# Editing a minibinder against Imm6

A lone arginine stands among the acidic and nonpolar residues on one face of our target, the immunity protein Imm6 from Nakamurella. What should a binder offer such a surface?

Target sequence: MGATGTGIFENDDALAFLGQLRDADPKAVGDMVSGALRAVAQSEDGLEPAEVSRALVALALLLSAFEPDVLGTAPDSTDLLAWFADLEIELNPARRQVATGAVNRIVLVDDNEWIGQWTGTGQLAEALAPVYRLRDVLADSASDE

Starting binder, 77 residues: SMEERIAKLVIESLKDFAEFLREVPVSEELKKEKFSRQVELLAEIALHARSEEEAKSFIERLYESAVKTVRKKAAEQ

The predicted pose of the binder on its target:
């Protein structure tokens, strides 16, 4: 896949954030993941593509504990999965709340430049499909208690 | 069926949005752009809604957000 694909990891912002997470102090990764989600969930301004991409990466990483295939398009996804699993970052109730807020905000169209980049291109459905899949995995993971 | 009921909600919302666009003082080019975008996004909601209640909620939020955006653009002109 090229750097300009529609998948969650098929863009420079997502890959840059992955690099930042992998380079960070392991003890800081949980806060970085939560912070990326919070930036979108609690935004009072318009959403830019970079912050949406970071939130989607964060969401996919947290949900990989329940459905590893969400990382399937990431570079070296097996290694990525193992690395994140070793950090033991849980989708606790607080993270679940902010993750739910983030995904719901992303699919809302107003003041969302990430959505805007896909409208009128013929690629909106393709770009949104993995986002809706993450929403569904998030909802289903709560049922698994 | 749930799909038929959601489709009716989408159609009604789209009719309401078309009527709103008729009244707002923005260019015809912007009206066509916003209508096309609205159709595209309503279709995604309909395809991915897990219940009629969820669809209705998202359709209402989308409508309110779209109207706010168009009114902001009208005020900036």
């Amino acid at each position: 896949m090229g750097a300009t694909g529609t998948g969650i990891f098929e863009n420079d912002d997502a890959l840059a954030f992955l690099g930042q997470l992998r380079d960070a102090d392991p003890k800081a990764v949980g806060d970085m993941v939560s912070g990326a989600l919070r930036a979108v969930a609690q935004s009072e301004d318009g959403l830019e593509p970079a912050e949406v991409s970071r939130a989607l990466v964060a969401l996919a990483l947290l949900l990989s504990a329940f459905e590893p295939d969400v990382l399937g398009t990431a570079p070296d996804s097996t290694d990525l999965l193992a690395w994140f699993a070793d950090l033991e970052i849980e989708l606790n109730p607080a993270r679940r709340q902010v993750a739910t807020g983030a995904v719901n905000r992303i699919v809302l169209v107003d003041d969302n430049e990430w959505i805007g980049q896909w409208t009128g291109t013929g690629q909106l459905a393709e770009a949104l499909a993995p986002v809706y899949r993450l929403r569904d995995v998030l909802a289903d993971s709560a049922s698994d208690e | 069926s749930m799909e038929e009921r959601i489709a009716k909600l989408v159609i009604e919302s789209l009719k309401d949005f078309a009527e709103f666009l008729r009244e707002v003082p923005v260019s015809e080019e912007l009206k066509k752009e916003k209508f096309s975008r609205q159709v595209e996004l309503l279709a995604e909601i309909a395809l991915h809604a897990r219940s009629e209640e969820e669809a209705k909620s998202f359709i209402e939020r989308l409508y309110e957000s779209a109207v706010k955006t168009v009114r902001k653009k009208a005020a900036e002109q």

That arginine is the target's R135. Every structure and binding effect here is inferred by computation rather than observed. Each step edits the current lead, the best binder so far.

## Step 1: R61->I

Is the R61->I variant a weaker or stronger partner for the target?

Result: Weaker, by prediction. The edit makes a charged position on binder helix 3 nonpolar. Neither version can be placed reliably on the target, so contacts offer no explanation. We keep the starting design.

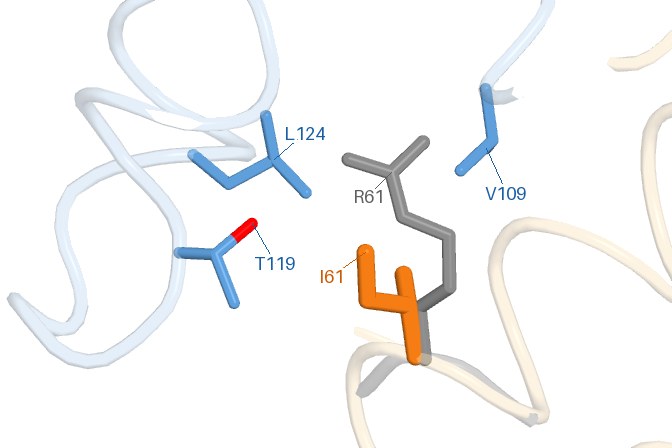
R61->I near target V109, T119 and L124, with the old binder laid onto the new pose (old side chain gray, new orange, target residues blue). Only one of the repeated predictions is pictured each time, with dashes for its possible hydrogen bonds; the discussion ignores those that don't recur across predictions.

## Step 2: R37->L

Suppose R37->L were present. Would this become a poorer binder?

Result: No, a far better one is predicted, and it becomes the current lead. The binder now has a credible placement, with L37 on helix 2 grazing target D110, I115 and T119. With such light contact, removing the long, charged arginine may matter as much as adding leucine.

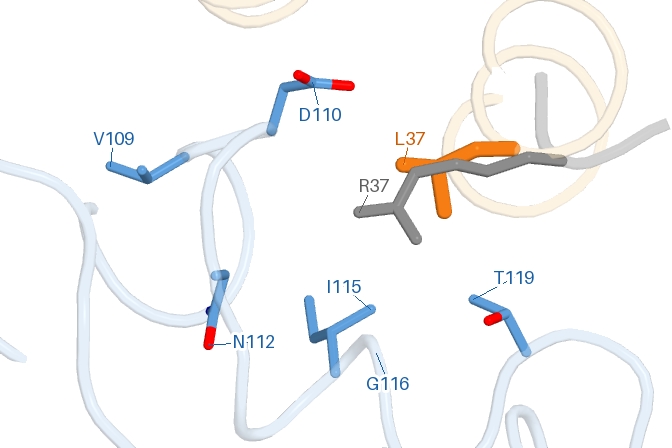
R37->L beside target D110, I115 and T119.

## Step 3: E44->W

Should we worry that E44->W might wreck binding?

Result: Yes, binding is predicted to worsen sharply. On binder helix 2, E44 rests against target A125 and L128. Tryptophan also reaches target A129 and Y132, but binder R50 stops leaning on target R135. The bulky ring may disturb the surrounding fit. E44 stays.

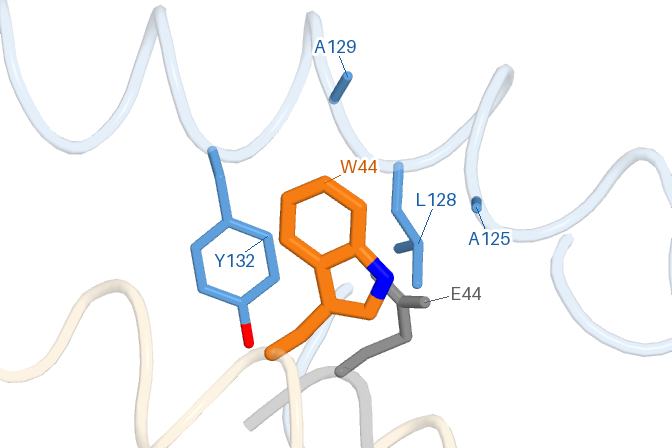
E44->W with target A125, L128, A129 and Y132.

## Step 4: R50->D

Does R50->D make a weaker or stronger partner?

Result: Weaker, the prediction says. From a binder loop, R50 forms salt bridges with target D136 and D140, despite lying against the target's positive R135. Aspartate loses those bridges and sets a negative charge near D136, a likely source of repulsion. R50 stays.

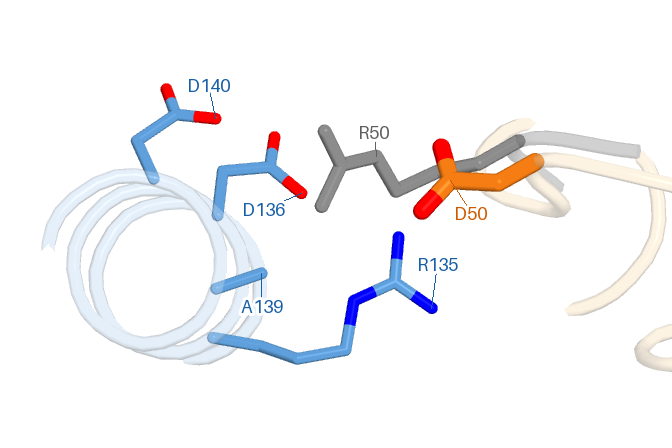
R50->D near target R135, D136 and D140.

## Step 5: A66->L

Suppose we introduce A66->L. Would binding suffer?

Result: Yes, predicted binding falls steeply. A66 on binder helix 3 nestles against target D110, whereas leucine finds no lasting contact. New contacts appear elsewhere, but binder K34, I45 and R50 lose their links to target D110, L108 and D140, respectively. Perhaps the larger side chain forces a rearrangement. We keep alanine.

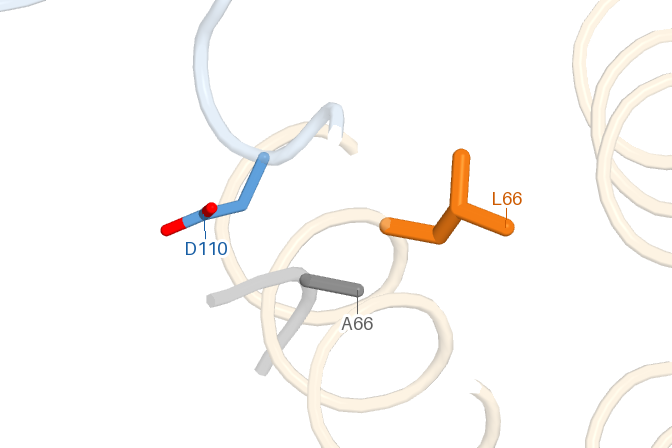
A66->L beside target D110.

## Step 6: E44->D and A66->M

Is there reason to fear for binding with E44->D and A66->M?

Result: Yes, it is predicted to be much worse, so neither is kept. Binder E44 meets target A125 and L128, and binder A66 meets target D110, but the variant has no dependable placement. Shortening one side chain, enlarging the other, or both could be responsible.

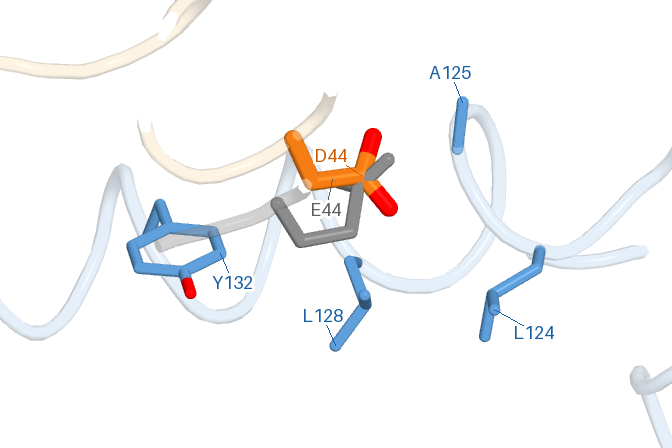
E44->D with target L124, A125, L128 and Y132.

## Step 7: H48->N and R61->Q

With H48->N and R61->Q, is the binder a weaker or stronger partner?

Result: Stronger, as modelled, and both edits enter the current lead. On binder helix 2, N48 keeps histidine's contact with target Y132 and its backbone hydrogen bond to target R135. Binder Q61, like arginine, lies against target L108. These unchanged contacts do not explain the gain, and neither edit can claim it alone.

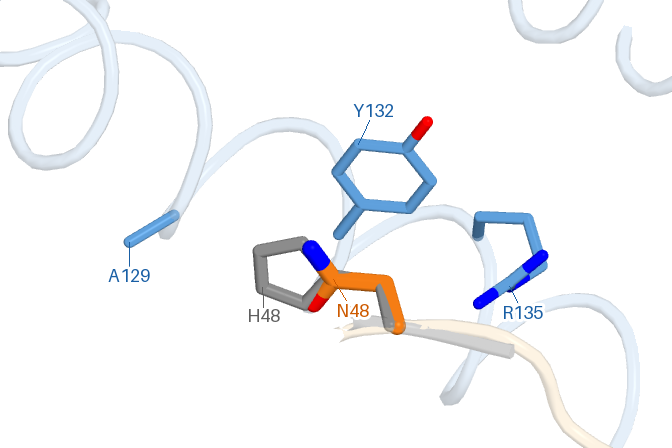
H48->N near target A129, Y132 and R135.

## Step 8: R50->T and F58->L

Suppose R50->T and F58->L were present. Would we have a poorer binder?

Result: Yes, a far poorer one is predicted. Binder T50 gives up the bridges to target D136 and D140. On binder helix 3, L58 keeps target L108 but loses target N104, while binder I45 parts from L108. The lost loop contacts may contribute, though the edits cannot be separated. Both are dropped.

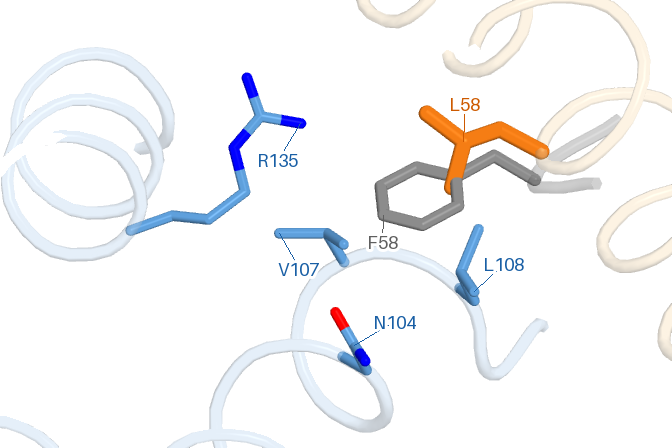
F58->L among target N104, V107, L108 and R135.

## Step 9: L37->H

Should L37->H make us anxious about binding?

Result: No, predicted binding is about the same. Where leucine makes only glancing contact, histidine hydrogen-bonds to target D110 and rests on target T119. Binder E40 also gains contacts with target T119 and G120. New polar contacts may only repay the cost of shedding water. The current lead keeps L37.

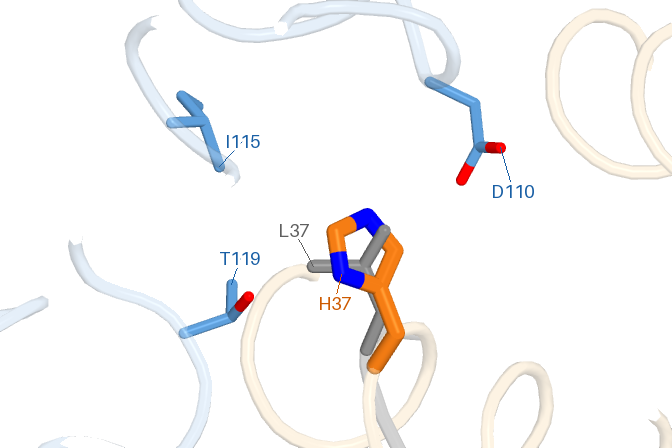
L37->H beside target D110, I115 and T119.

## Step 10: F58->D

Is the F58->D variant a weaker or stronger partner?

Result: Stronger, by prediction, and it becomes the current lead. Phenylalanine lies against target N104 and L108; aspartate keeps L108 and forms a salt bridge with target R135. That charge pairing plausibly drives the gain, though other contacts move too. Binder N48 and R50 leave R135, binder L37 and L41 settle against target D110, and binder E40 meets target T119.

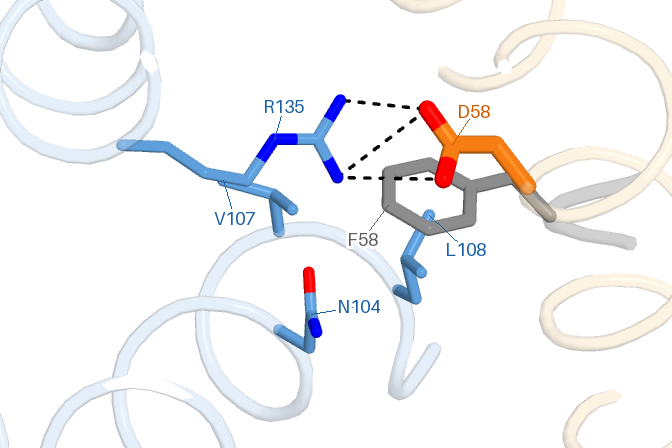
F58->D among target N104, V107, L108 and R135.

## Step 11: E44->G and D58->K

Imagine E44->G together with D58->K. Would binding be poorer?

Result: Yes, far poorer, as computed. Glycine gives up contact with target L124, A125 and L128 and only brushes target Y132. Lysine hydrogen-bonds to target N104 but replaces the bridge to target R135 with a nearby like charge. Either change could hurt, and neither is kept.

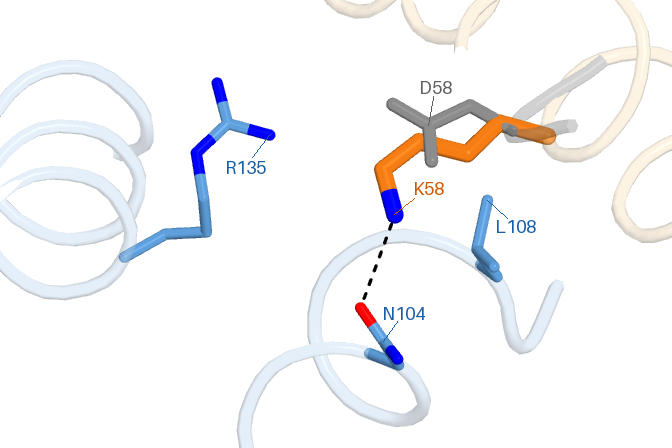
D58->K with target N104, L108 and R135.

## Step 12: I45->F

Need we worry about what I45->F does to binding?

Result: Yes, a large loss is predicted. I45 on binder helix 2 sits against target L108, while phenylalanine merely skims target Y132 and R135. Binder L62 closes on L108, apparently without compensating. The branched side chain probably fits this spot better than a ring, and I45 stays.

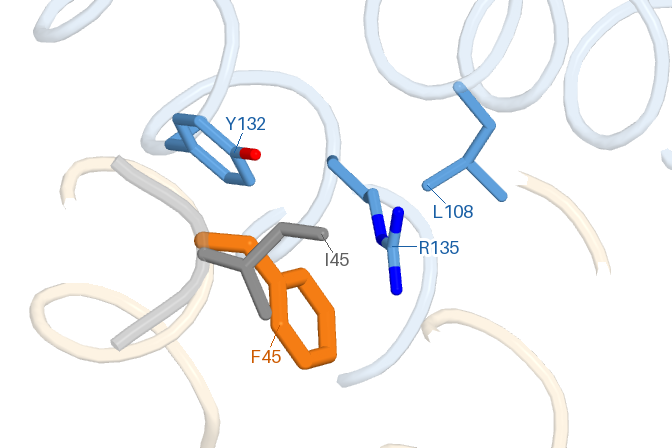
I45->F near target L108, Y132 and R135.

## Step 13: E44->R and L62->F

Do E44->R and L62->F yield a weaker or stronger partner?

Result: Much weaker, the prediction says. Binder E44 lies along target L124, A125 and L128, and L62 on binder helix 3 grazes target L108 and D110. With the charge reversed and the ring added, no reliable placement emerges, so we cannot assign blame. Both are discarded.

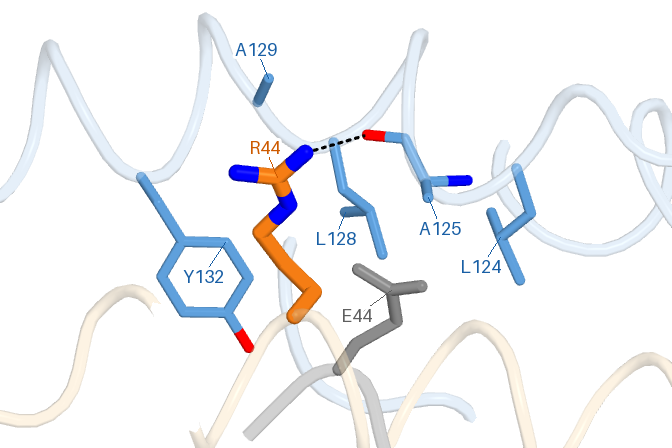
E44->R with target L124, A125, L128 and Y132.

## Step 14: K72->Q

Suppose K72->Q were present. Would the binder be any poorer?

Result: No, it is predicted to be about as good as before. K72 on binder helix 3 only just reaches target D45, and glutamine holds no contact, suggesting that this charge contributes little. The current lead is unchanged.

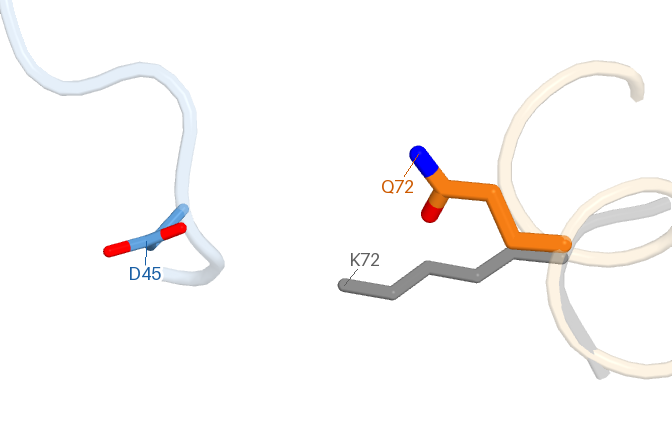
K72->Q near target D45.

## Step 15: K34->Y and A66->F

Should we fear that K34->Y and A66->F might spoil binding?

Result: Yes, binding is predicted to worsen. On binder helix 2, Y34 loses lysine's salt bridge to target D110. Binder F66 loses alanine's packing and backbone hydrogen bond with D110, and only brushes target V109. The binder shifts, and new contacts through its L41 and S65 seem not to make up for the looser hold on D110. Neither edit survives.

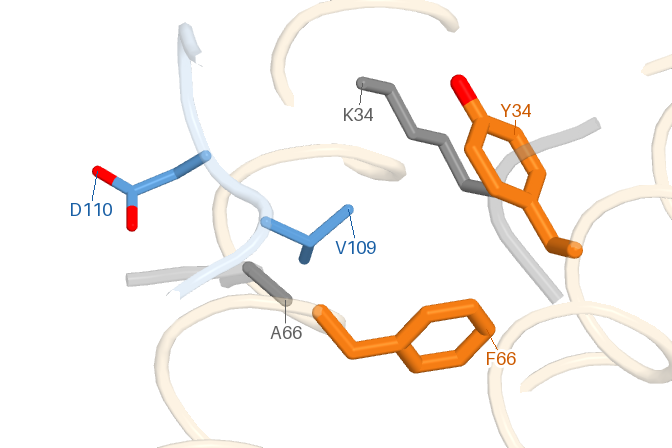
A66->F and K34->Y with target V109 and D110.

## Step 16: L41->F

Is the L41->F variant a weaker or stronger partner?

Result: Weaker, as modelled. Either side chain on binder helix 2 meets target D110 and I115. With phenylalanine, however, binder L37 loses its packing against D110 and binder A66 its hydrogen bond there. The ring may crowd its neighbours, and L41 stays.

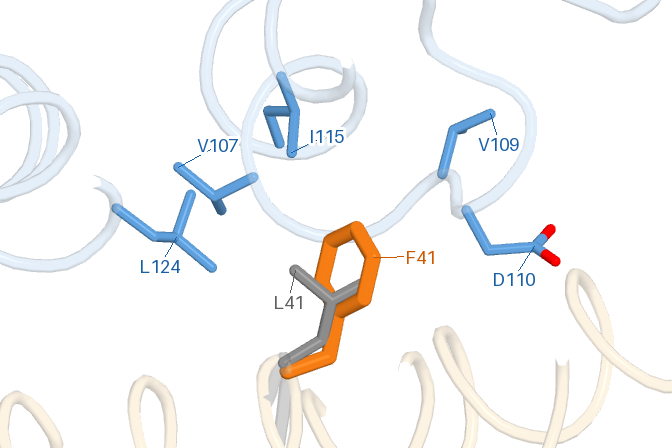
L41->F among target V109, D110, I115 and L124.

## Step 17: D58->E and L62->H

Suppose we make D58->E and L62->H. Would binding suffer?

Result: Yes, severely, by prediction. Binder E58 still bridges to target R135 but leaves target L108. Binder H62 presses on L108 and hydrogen-bonds to the backbone of target V107. Meanwhile, binder L37, E40 and L41 lose packing at target D110 and T119. Keeping the bridge is apparently not enough, and both edits are dropped.

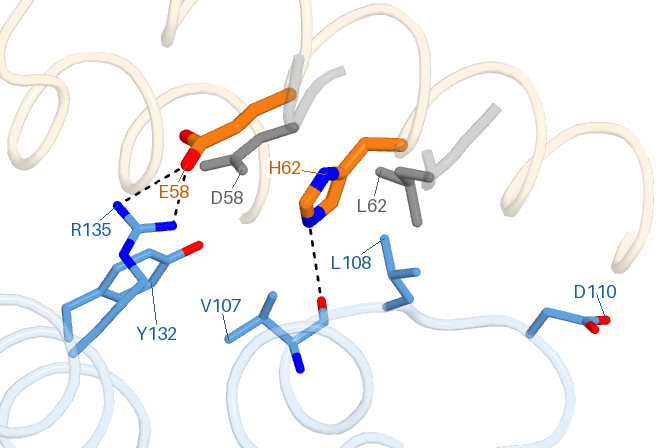
D58->E and L62->H with target V107, L108, D110 and R135.

## Step 18: A49->S

Is A49->S cause for concern?

Result: No, it is expected to leave binding much as it is. Neither side chain at this binder loop position keeps contact with the target, which probably explains the indifference. A49 remains.

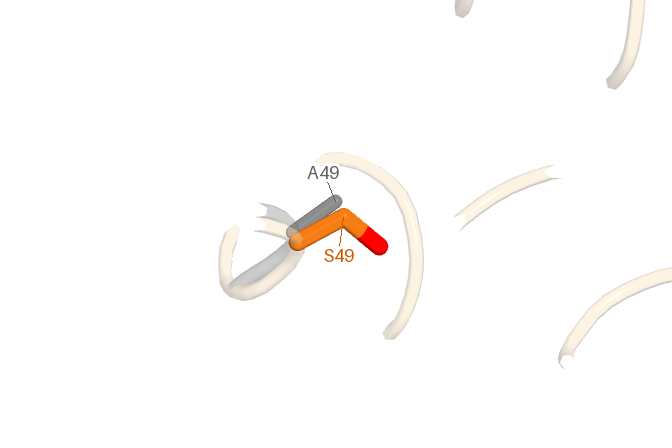
A49->S, with no target residue close enough to draw.

## Step 19: R50->H

Does R50->H make a weaker or stronger partner?

Result: Neither, as far as the prediction goes. Histidine loses the salt bridges to target D136 and D140 but still rests on D136 and hydrogen-bonds to it. A polar contact there may suffice without a full positive charge. We retain R50.

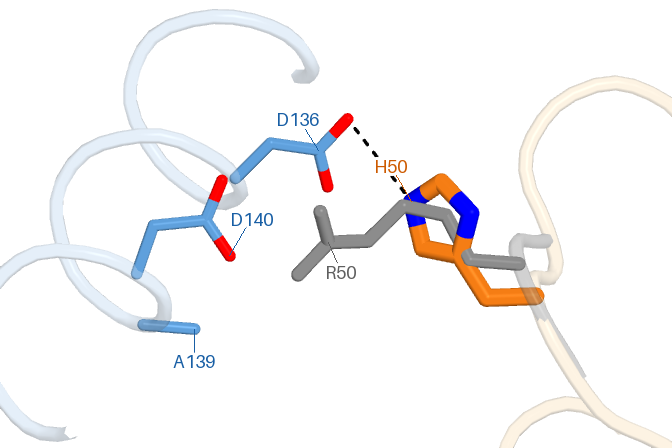
R50->H near target D136, A139 and D140.

## The final design

The best design comes from step 10 and carries R37->L, H48->N, F58->D and R61->Q. It is predicted to bind far better than the start, with a confidently modelled interface.

Final sequence: SMEERIAKLVIESLKDFAEFLREVPVSEELKKEKFSLQVELLAEIALNARSEEEAKSDIEQLYESAVKTVRKKAAEQ

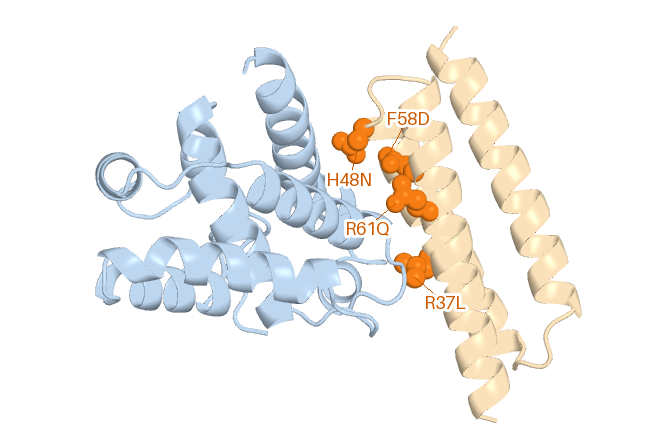
The final complex, with the target pale blue, the binder pale orange and side chains that differ from the start as orange spheres.

## What does this target want?

The predictions favor a binder that surrounds target D110, using a salt bridge from binder K34, packing from L37 and L41, and hydrogen bonds from S65, T69 and the backbone of a small A66. At binder position 37, histidine does about as well as leucine, while arginine does far worse.

Along the target's nonpolar surface, they favor moderately sized side chains: binder I45 and Q61 against target L108, binder E44 against target L124, A125 and L128, and binder N48 against target Y132. Binder E40 adds contacts around target T119 and G120.

At the charged end, they favor aspartate at binder position 58, which joins binder E54 in pairing with target R135, and arginine or histidine at binder position 50, facing target D136.

They argue against aspartate at binder position 50, large rings at 41, 44 and 45, and extra bulk at 66. A side chain that touches more of the target can still lower predicted binding, so look at what its neighbours lose.